# Building a Minibinder Against a DUF4166 Domain-Containing Protein, Step by Step

What does the binder have to cover? The surface is mostly greasy, with charge at its edges. One part is a helix with a nonpolar face and several basic residues. Beside it lies a proline-rich loop, and beyond that a β-sheet whose exposed side chains form a hydrophobic pocket. The target is a DUF4166 domain-containing protein from Gammaproteobacteria, and the sequence used may be one domain of it.

Target sequence: MPSVLAKNWFGDKFNNLHPLLQKLHTEGGRLTGDVEIYYGKGLAGVIGGRLAKKMNLPSEGTHQLVVSISHDNDGLHWGRCFDNQALVKSLFKPVGHIEQGYWIETTGPLSMKLTVDINNGGWFWRCLNVNFLGVPIPRWLIPKANAYKIIENGKYRFHVEFSLPIIGSLVSYHGLLRAENS

The binder is a 74-residue helical minibinder with a short C-terminal tail.

Starting binder sequence: SSSFFERIADFLLFRPIYRYISYVLAVRYRREGDEELAERAIRIAASDDRDEMERFIREFLSERGLDDDELYIF

Predicted complex (target, then binder):
Amino acid sequence: MPSVLAKNWFGDKFNNLHPLLQKLHTEGGRLTGDVEIYYGKGLAGVIGGRLAKKMNLPSEGTHQLVVSISHDNDGLHWGRCFDNQALVKSLFKPVGHIEQGYWIETTGPLSMKLTVDINNGGWFWRCLNVNFLGVPIPRWLIPKANAYKIIENGKYRFHVEFSLPIIGSLVSYHGLLRAENS
Amino acid sequence: SSSFFERIADFLLFRPIYRYISYVLAVRYRREGDEELAERAIRIAASDDRDEMERFIREFLSERGLDDDELYIF
């Protein structure tokens, strides 16, 4: 049922998150709504399109999104379902505590170490590094990820953007989701 | 997208990253004692052919059940 993994990772700072974010990251839940997906133009769009394909994102435009959030002793399970298609699952594992620790997300050969900044009740991911089969990938070969989730008028606002210096935004997606009673 | 932007994208990002990964795989094969595949990885990285490097990487990952077709972030 409820999990203490996220709460323990944040320590006292967990209370700085909006109450709905606290609830979602202890009890889980289901979020529904629309997502808007945008690709960059020209060169940015070519790079963004290839990245989006690797991320299994649907085409540019508006899509229905259902997010299923659950927890177990391994961590935070984050399922995404676009347009009633197959569920896409991620696992985020907390390590240590917010002061010196991180979260790990692994997808195939890649693993990301992430930390979280809290701002005005919101959860802002910050990528620390990306590894391929345990070997660090040089930072200049990795697009910068800007990802956050906040509560806006009782609804779940999220934003993910990947960008490169000078070239700009490659691909981004965002949405405003309703949390469902369960 | 245009052929011009495709070539620039390959030059600036995809060839360098696949080249780096191909060399990582060469080291991995050498540690596993497969010198023939390690030398093949080096030759493919030196060719700087994006499609050949990508195919080589995909074959490596597929053989190990580590397909990289899906990268799930957030």

How does the starting design sit on this surface? Its first helix does much of the work. Phe5, Ile8, Ala9 and Phe14 lie along the target helix that holds Leu43, Ile47 and Arg50, and the binder's Asp10 forms a salt bridge with that Arg50. Further along, Tyr20, Ile21, Val24 and Leu25 meet the target's Phe132 and the loop from Leu133 to Pro138. The third helix adds Phe60 and Leu61. The tail, ending at Phe74, runs over the sheet and into the pocket.

How should the answers be read? Every structure and every binding outcome here comes from a structure prediction model; none was measured in a laboratory. Each step tries a mutation on the template, meaning the best design so far, and a mutation is kept only if the prediction improves.

## Step 1: Y20R

What happens to predicted binding if we go with Y20R? Tyr20 is on the binder's first helix. Its side chain hydrogen-bonds to the backbone of the target's Pro136, and its ring rests against Pro138 and Leu141. Arginine is long and can also hydrogen-bond, but it is charged and has no aromatic ring.

Result: Binding is predicted to get weaker, so the template stays as it is. Arg20 keeps the hydrogen bond to Pro136 and still touches Pro138, but contact with Leu141 is gone. A likely reason is that a charged side chain suits this nonpolar patch less well than an aromatic one.

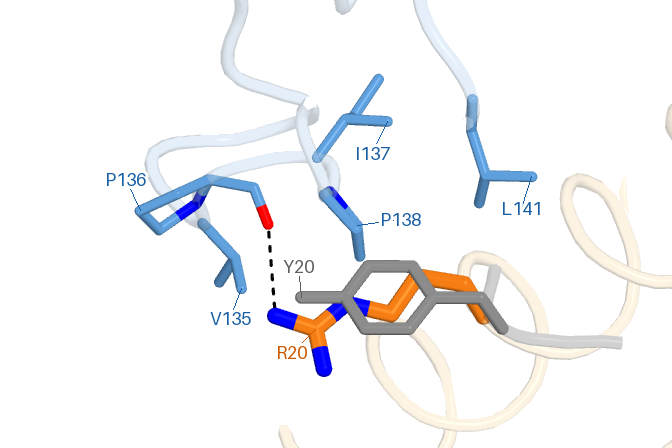
Close-up of Y20R, with the old side chain in gray, the new one in orange and target residues Val135, Pro136, Ile137, Pro138 and Leu141 in blue. Dashes in these pictures mark polar contacts in a single prediction; only those that persist from model to model count as bonds in the text.

## Step 2: L71P

Is the effect of L71P on predicted affinity positive, negative or null? Leu71 lies in the binder's tail. Its backbone pairs with the backbone of the target's Lys54, while its side chain touches Met55, Thr107 and Leu110. Proline is more rigid and lacks the backbone N-H that other residues have.

Result: Null, as far as the model can tell, and the template is unchanged. The pairing with Lys54 disappears, but Pro71 makes a backbone hydrogen bond to Thr107 and touches Met55 and Val88. Elsewhere, the binder's Tyr18 gains a hydrogen bond to Lys54, while Ile73 loses its backbone bond to Tyr173. These gains and losses may roughly cancel.

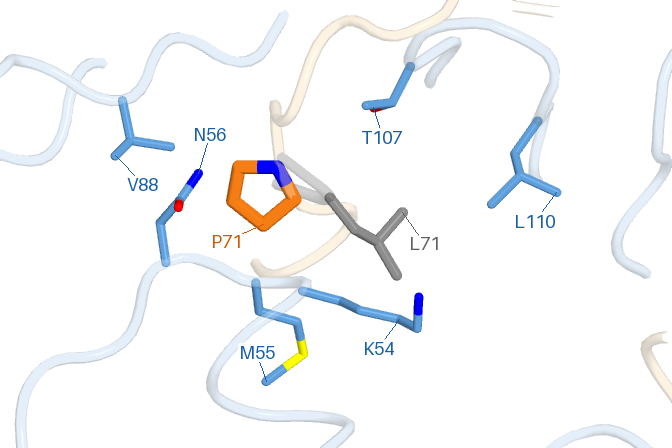
Close-up of L71P, showing target residues Lys54, Met55, Asn56, Val88, Thr107 and Leu110.

## Step 3: D10S

Would you expect D10S to help this binder engage the target? Asp10, on the first helix, forms a salt bridge with the target's Arg50. The binder's own Arg50 is also close to that residue, placing two positive charges near each other. Serine is small, polar and uncharged.

Result: No, the mutation is predicted to hinder engagement, and by a large margin. The template keeps Asp10. Ser10 makes no lasting contact with the target, and Leu13 also loses its contact with Leu141. The probable cause is the loss of the negative charge that balanced the target's arginine.

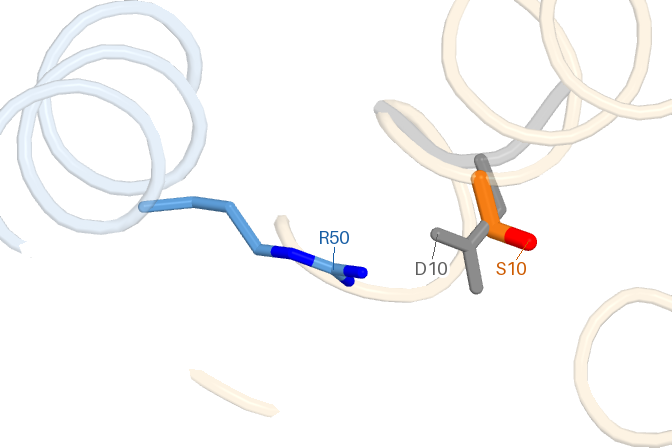
Close-up of D10S, showing target residue Arg50.

## Step 4: F5A

What happens to predicted binding if we go with F5A? Phe5 sits near the start of the first helix, at the edge of the interface, where its ring covers the target's Gly42 and Leu43. Alanine removes nearly all of that side chain.

Result: Nothing much; predicted binding is roughly unchanged, and Phe5 stays in the template. Ala5 has only slight contact with Leu43 and Val46. In the tail, Asp69 gains a backbone hydrogen bond to Asn56, while Leu71 loses its backbone pairing with Lys54. The ring at this edge position seems to contribute little that the design cannot do without.

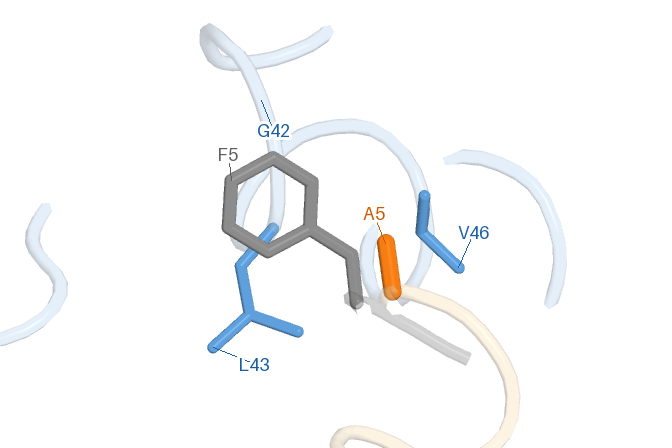
Close-up of F5A, showing target residues Gly42, Leu43 and Val46.

## Step 5: L25F

Is the effect of L25F on predicted affinity positive, negative or null? Leu25 is toward the end of the first helix and sits against the target's Phe132. Phenylalanine is also hydrophobic, but it is bulkier and flat.

Result: Negative, and strongly so in the prediction. The template keeps Leu25. The model no longer places the binder reliably, so there are no new contacts to interpret. Since the greasy character is preserved, the extra size is the likelier problem.

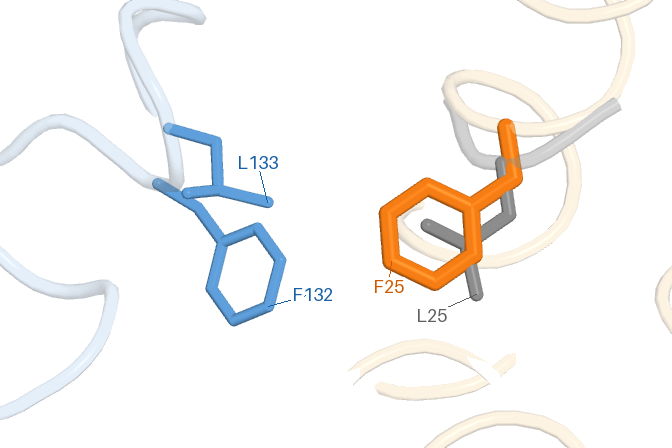
Close-up of L25F, showing target residues Phe132 and Leu133.

## Step 6: F14W

Would you expect F14W to help this binder engage the target? Phe14, in the middle of the first helix, lies against the target's Ile47 and Arg50. Tryptophan is aromatic too, but larger.

Result: No, it is predicted to hinder engagement severely, and the template keeps Phe14. Once again the model cannot settle on a dependable placement. A larger ring may simply not fit in this central spot.

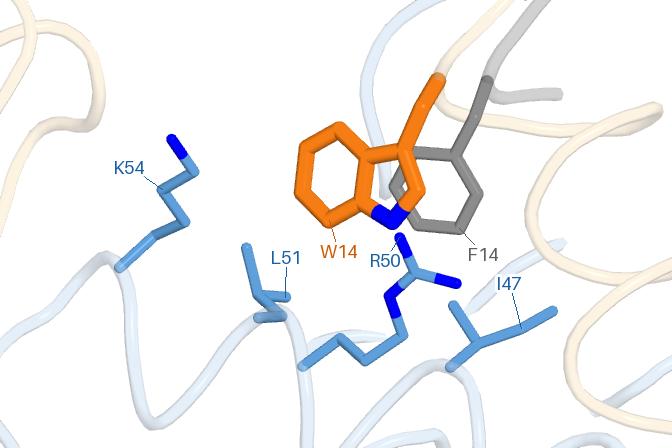
Close-up of F14W, showing target residues Ile47, Arg50, Leu51 and Lys54.

## Step 7: M53L

What happens to predicted binding if we go with M53L? Met53 is on the binder's third helix and has no steady contact with the target. Leucine is similarly hydrophobic but branched and less flexible.

Result: Binding is predicted to get weaker, and the template stays put. Leu53 does not touch the target either. The changes appear on the first helix: Phe5 and Ile8 lose Leu43, while Glu6 gains a salt bridge with the target's Lys53, and Ala9 and Leu12 pick up contacts with Arg50 and Leu43. This mixture does not explain the decline.

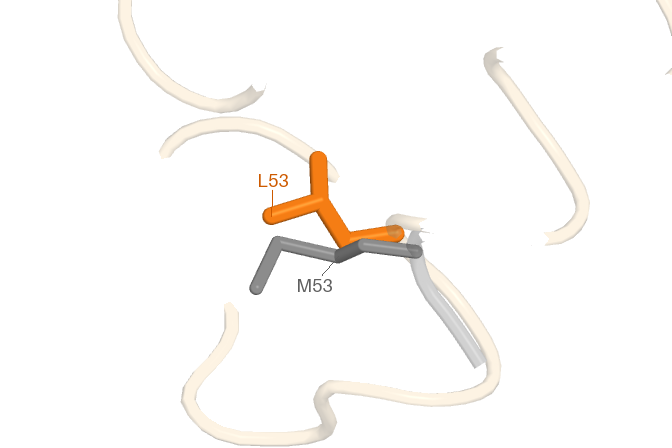
Close-up of M53L, where no target residue is close enough to be drawn.

## Step 8: F60M

Is the effect of F60M on predicted affinity positive, negative or null? Phe60, on the third helix, rests against the target's Leu133. Methionine is hydrophobic and flexible but not aromatic.

Result: Negative in the prediction, so Phe60 remains. Met60 has no steady contact with the target. Leu61 moves onto Leu133 and Arg28 hydrogen-bonds to the backbone of Gly134, but Val24 and Leu25 both lose Phe132. The lost contacts on the first helix may outweigh the new ones.

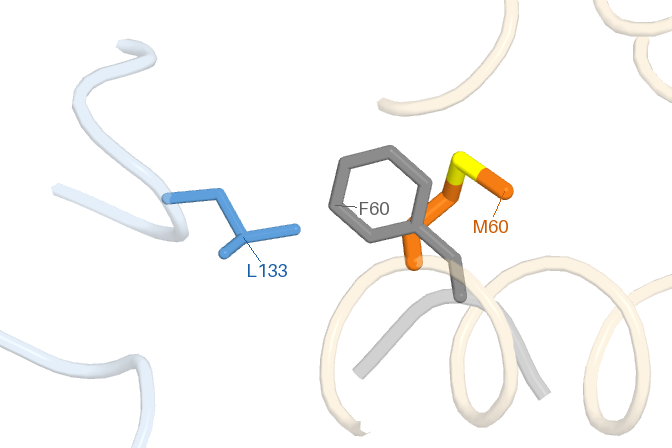
Close-up of F60M, showing target residue Leu133.

## Step 9: L61A

Would you expect L61A to help this binder engage the target? Leu61 is next along the third helix and touches the target's Pro109. Alanine keeps the nonpolar character but gives up most of the bulk.

Result: No, engagement is predicted to suffer badly, and the template keeps Leu61. The model gives no trustworthy placement, so the new contacts cannot be read. The loss of hydrophobic bulk is the plausible cause, although a single contact with Pro109 hardly accounts for so large a drop.

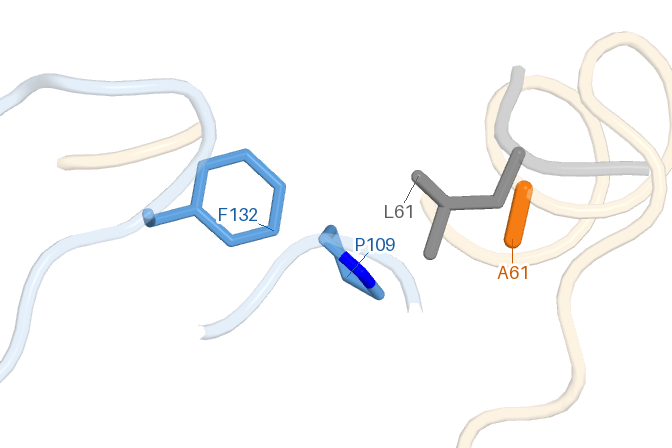
Close-up of L61A, with the variant laid onto the earlier design's pose and target residues Pro109 and Phe132 shown.

## Step 10: F60Q

What happens to predicted binding if we go with F60Q? This step returns to Phe60 and its contact with the target's Leu133. Glutamine is polar and uncharged, and it has no ring.

Result: Very little; predicted binding stays about the same, and the template is not changed. Gln60 only grazes Leu133. Val24 and Leu25 lose Phe132, just as they do with F60M, but here Leu13 reaches Pro143, Phe14 reaches Leu51 and Tyr20 reaches Val135. Those new contacts may compensate. The aromatic ring is therefore not strictly required, and why glutamine fares better than methionine remains unclear.

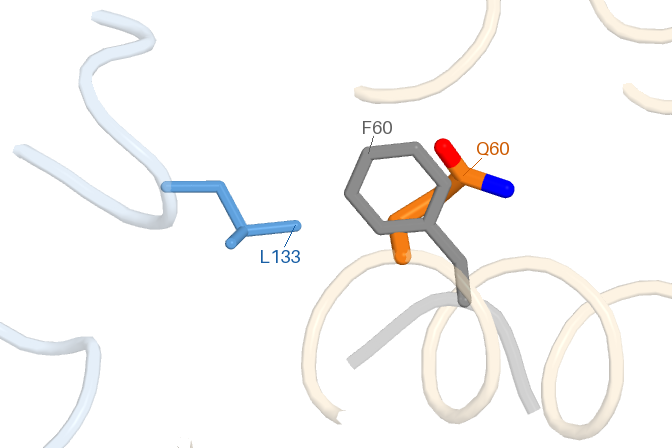
Close-up of F60Q, showing target residue Leu133.

## Step 11: F74R

Is the effect of F74R on predicted affinity positive, negative or null? Phe74 is the binder's last residue. It fills the pocket in the sheet, touching the target's Phe92, Leu114, Trp125, Ala147 and Val160. Arginine brings a positive charge to that greasy setting.

Result: Negative, with a large predicted loss, and Phe74 stays. The model has no reliable placement for this variant. A charged side chain is probably a poor match for a pocket lined with nonpolar residues.

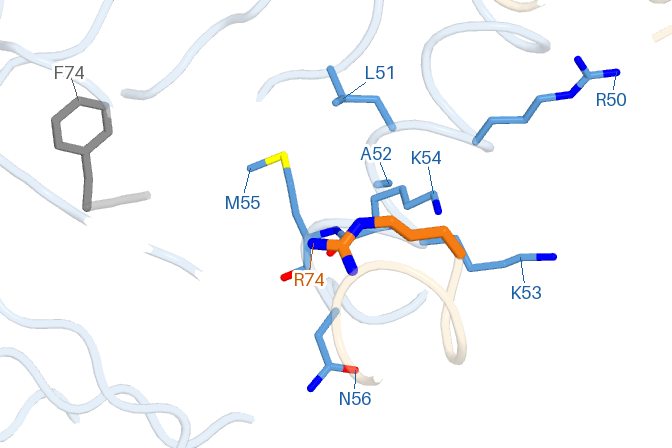
Close-up of F74R, with the variant laid onto the earlier design's pose and target residues Arg50, Leu51, Ala52, Lys53, Lys54, Met55 and Asn56 shown.

## Step 12: D69Y

Would you expect D69Y to help this binder engage the target? Asp69 is at the start of the tail and has only a glancing contact with the target's Lys54. Tyrosine gives up the negative charge and adds a large aromatic ring.

Result: Yes, it is predicted to help, and D69Y is carried into the template. Tyr69 now lies against Lys54, Thr107, Gly108 and Pro109. Nearby, Leu61 gains contact with Phe132, and Glu70 makes a backbone hydrogen bond to Thr107. The broad ring probably covers surface that the short aspartate left open.

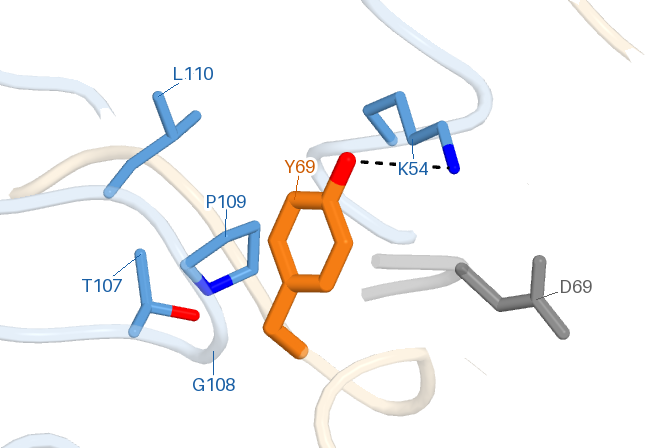
Close-up of D69Y, with the old binder laid onto the new pose and target residues Lys54, Thr107, Gly108, Pro109 and Leu110 shown.

## Step 13: L25V

What happens to predicted binding if we go with L25V? The template now carries Tyr69. Leu25 still sits against the target's Phe132, and valine is a slightly smaller hydrophobic residue.

Result: Hardly anything; it is predicted to be roughly neutral, and Leu25 stays. Val25 has a lighter contact with Phe132, while Leu71 gains a backbone hydrogen bond to Arg80. Taken with L25F, this suggests that the position accepts a small trim more readily than added bulk.

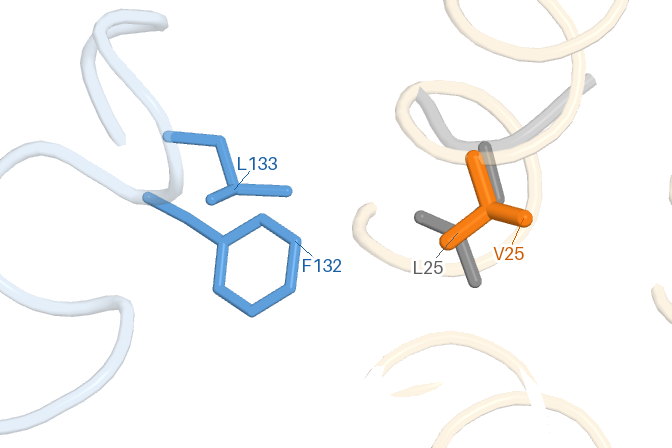
Close-up of L25V, showing target residues Phe132 and Leu133.

## Step 14: Y72L

Is the effect of Y72L on predicted affinity positive, negative or null? In the current template, Tyr72 in the tail makes a backbone hydrogen bond to the target's Arg80 and touches Met112 and Phe162. Leucine is hydrophobic but smaller and has no ring.

Result: Null in the prediction, so Tyr72 is kept. Leu72 has only faint contact with Phe92 and Glu105, while Tyr69 extends onto Leu110. That added contact may help to offset what position 72 gives up.

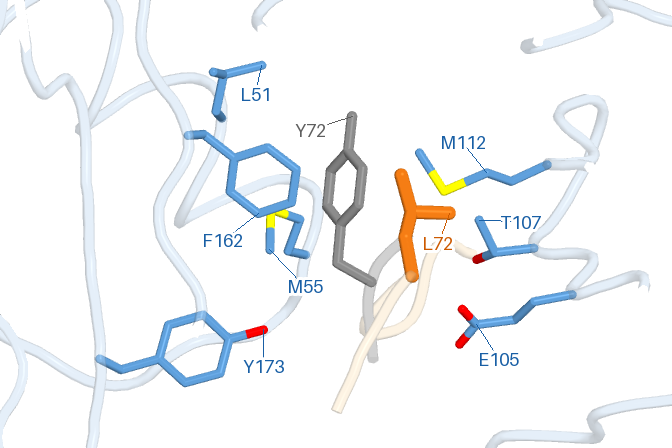
Close-up of Y72L, showing target residues Leu51, Met55, Glu105, Thr107, Met112, Phe162 and Tyr173.

## Step 15: Y20F

Would you expect Y20F to help this binder engage the target? Tyr20 still hydrogen-bonds through its side chain to the backbone of the target's Pro136, and it touches Pro136 and Pro138. Phenylalanine keeps the ring but drops the hydroxyl, so that hydrogen bond cannot form.

Result: Yes, the model expects it to help, and Y20F joins the template. Phe20 now lies against Val135, Ile137 and Pro138. The likely reason is that a purely hydrophobic ring suits this nonpolar loop, with the added contact making up for the lost hydrogen bond.

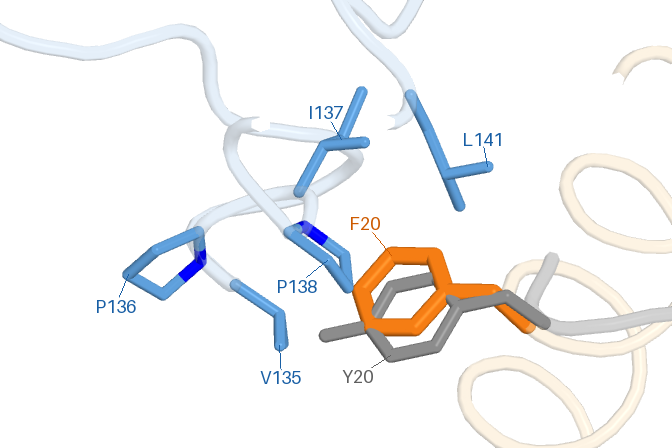
Close-up of Y20F, showing target residues Val135, Pro136, Ile137, Pro138 and Leu141.

## The best design

Which design comes out on top? It is the starting binder with D69Y + Y20F, and it is predicted to bind better than the start.

Final binder sequence: SSSFFERIADFLLFRPIYRFISYVLAVRYRREGDEELAERAIRIAASDDRDEMERFIREFLSERGLDDYELYIF

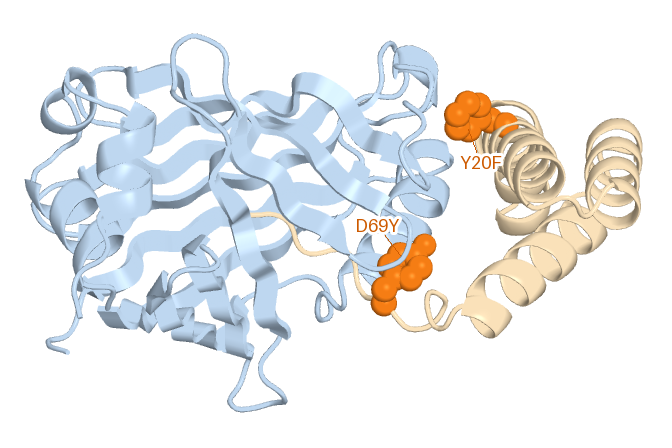
The whole final complex, with the target in pale blue, the binder in pale orange, and the side chains that differ from the start, Phe20 and Tyr69, as orange spheres.

## What this target wants from a binder

Which positions carry the interface? The predictions point to the middle of the first helix, Leu61 on the third helix, and both ends of the tail. Asp10 should stay acidic to pair with the target's Arg50; losing that charge is costly in the model. Phe14 is favored over the larger tryptophan. Position 20, facing the proline-rich loop, favors a plain aromatic ring: phenylalanine is predicted to beat tyrosine, and arginine falls behind tyrosine.

Where does size matter? Position 25, against Phe132, favors leucine or valine and not phenylalanine. Leu61 should keep its bulk. In the tail, Tyr69 covers the area around Lys54 and Pro109 better than aspartate does, and Phe74 should stay hydrophobic to suit its pocket.

Where is there freedom? Ala5, Pro71 and Leu72 are each predicted to be tolerated singly, though they were not tried together. Position 60 is less clear, since glutamine holds level while methionine does not. Met53 is a reminder that a residue away from the target can still matter, for reasons the contacts do not show.

What should be avoided? The predictions argue against placing charge on the nonpolar loop or in the pocket, adding bulk at positions 14 and 25, and removing the acid that faces Arg50.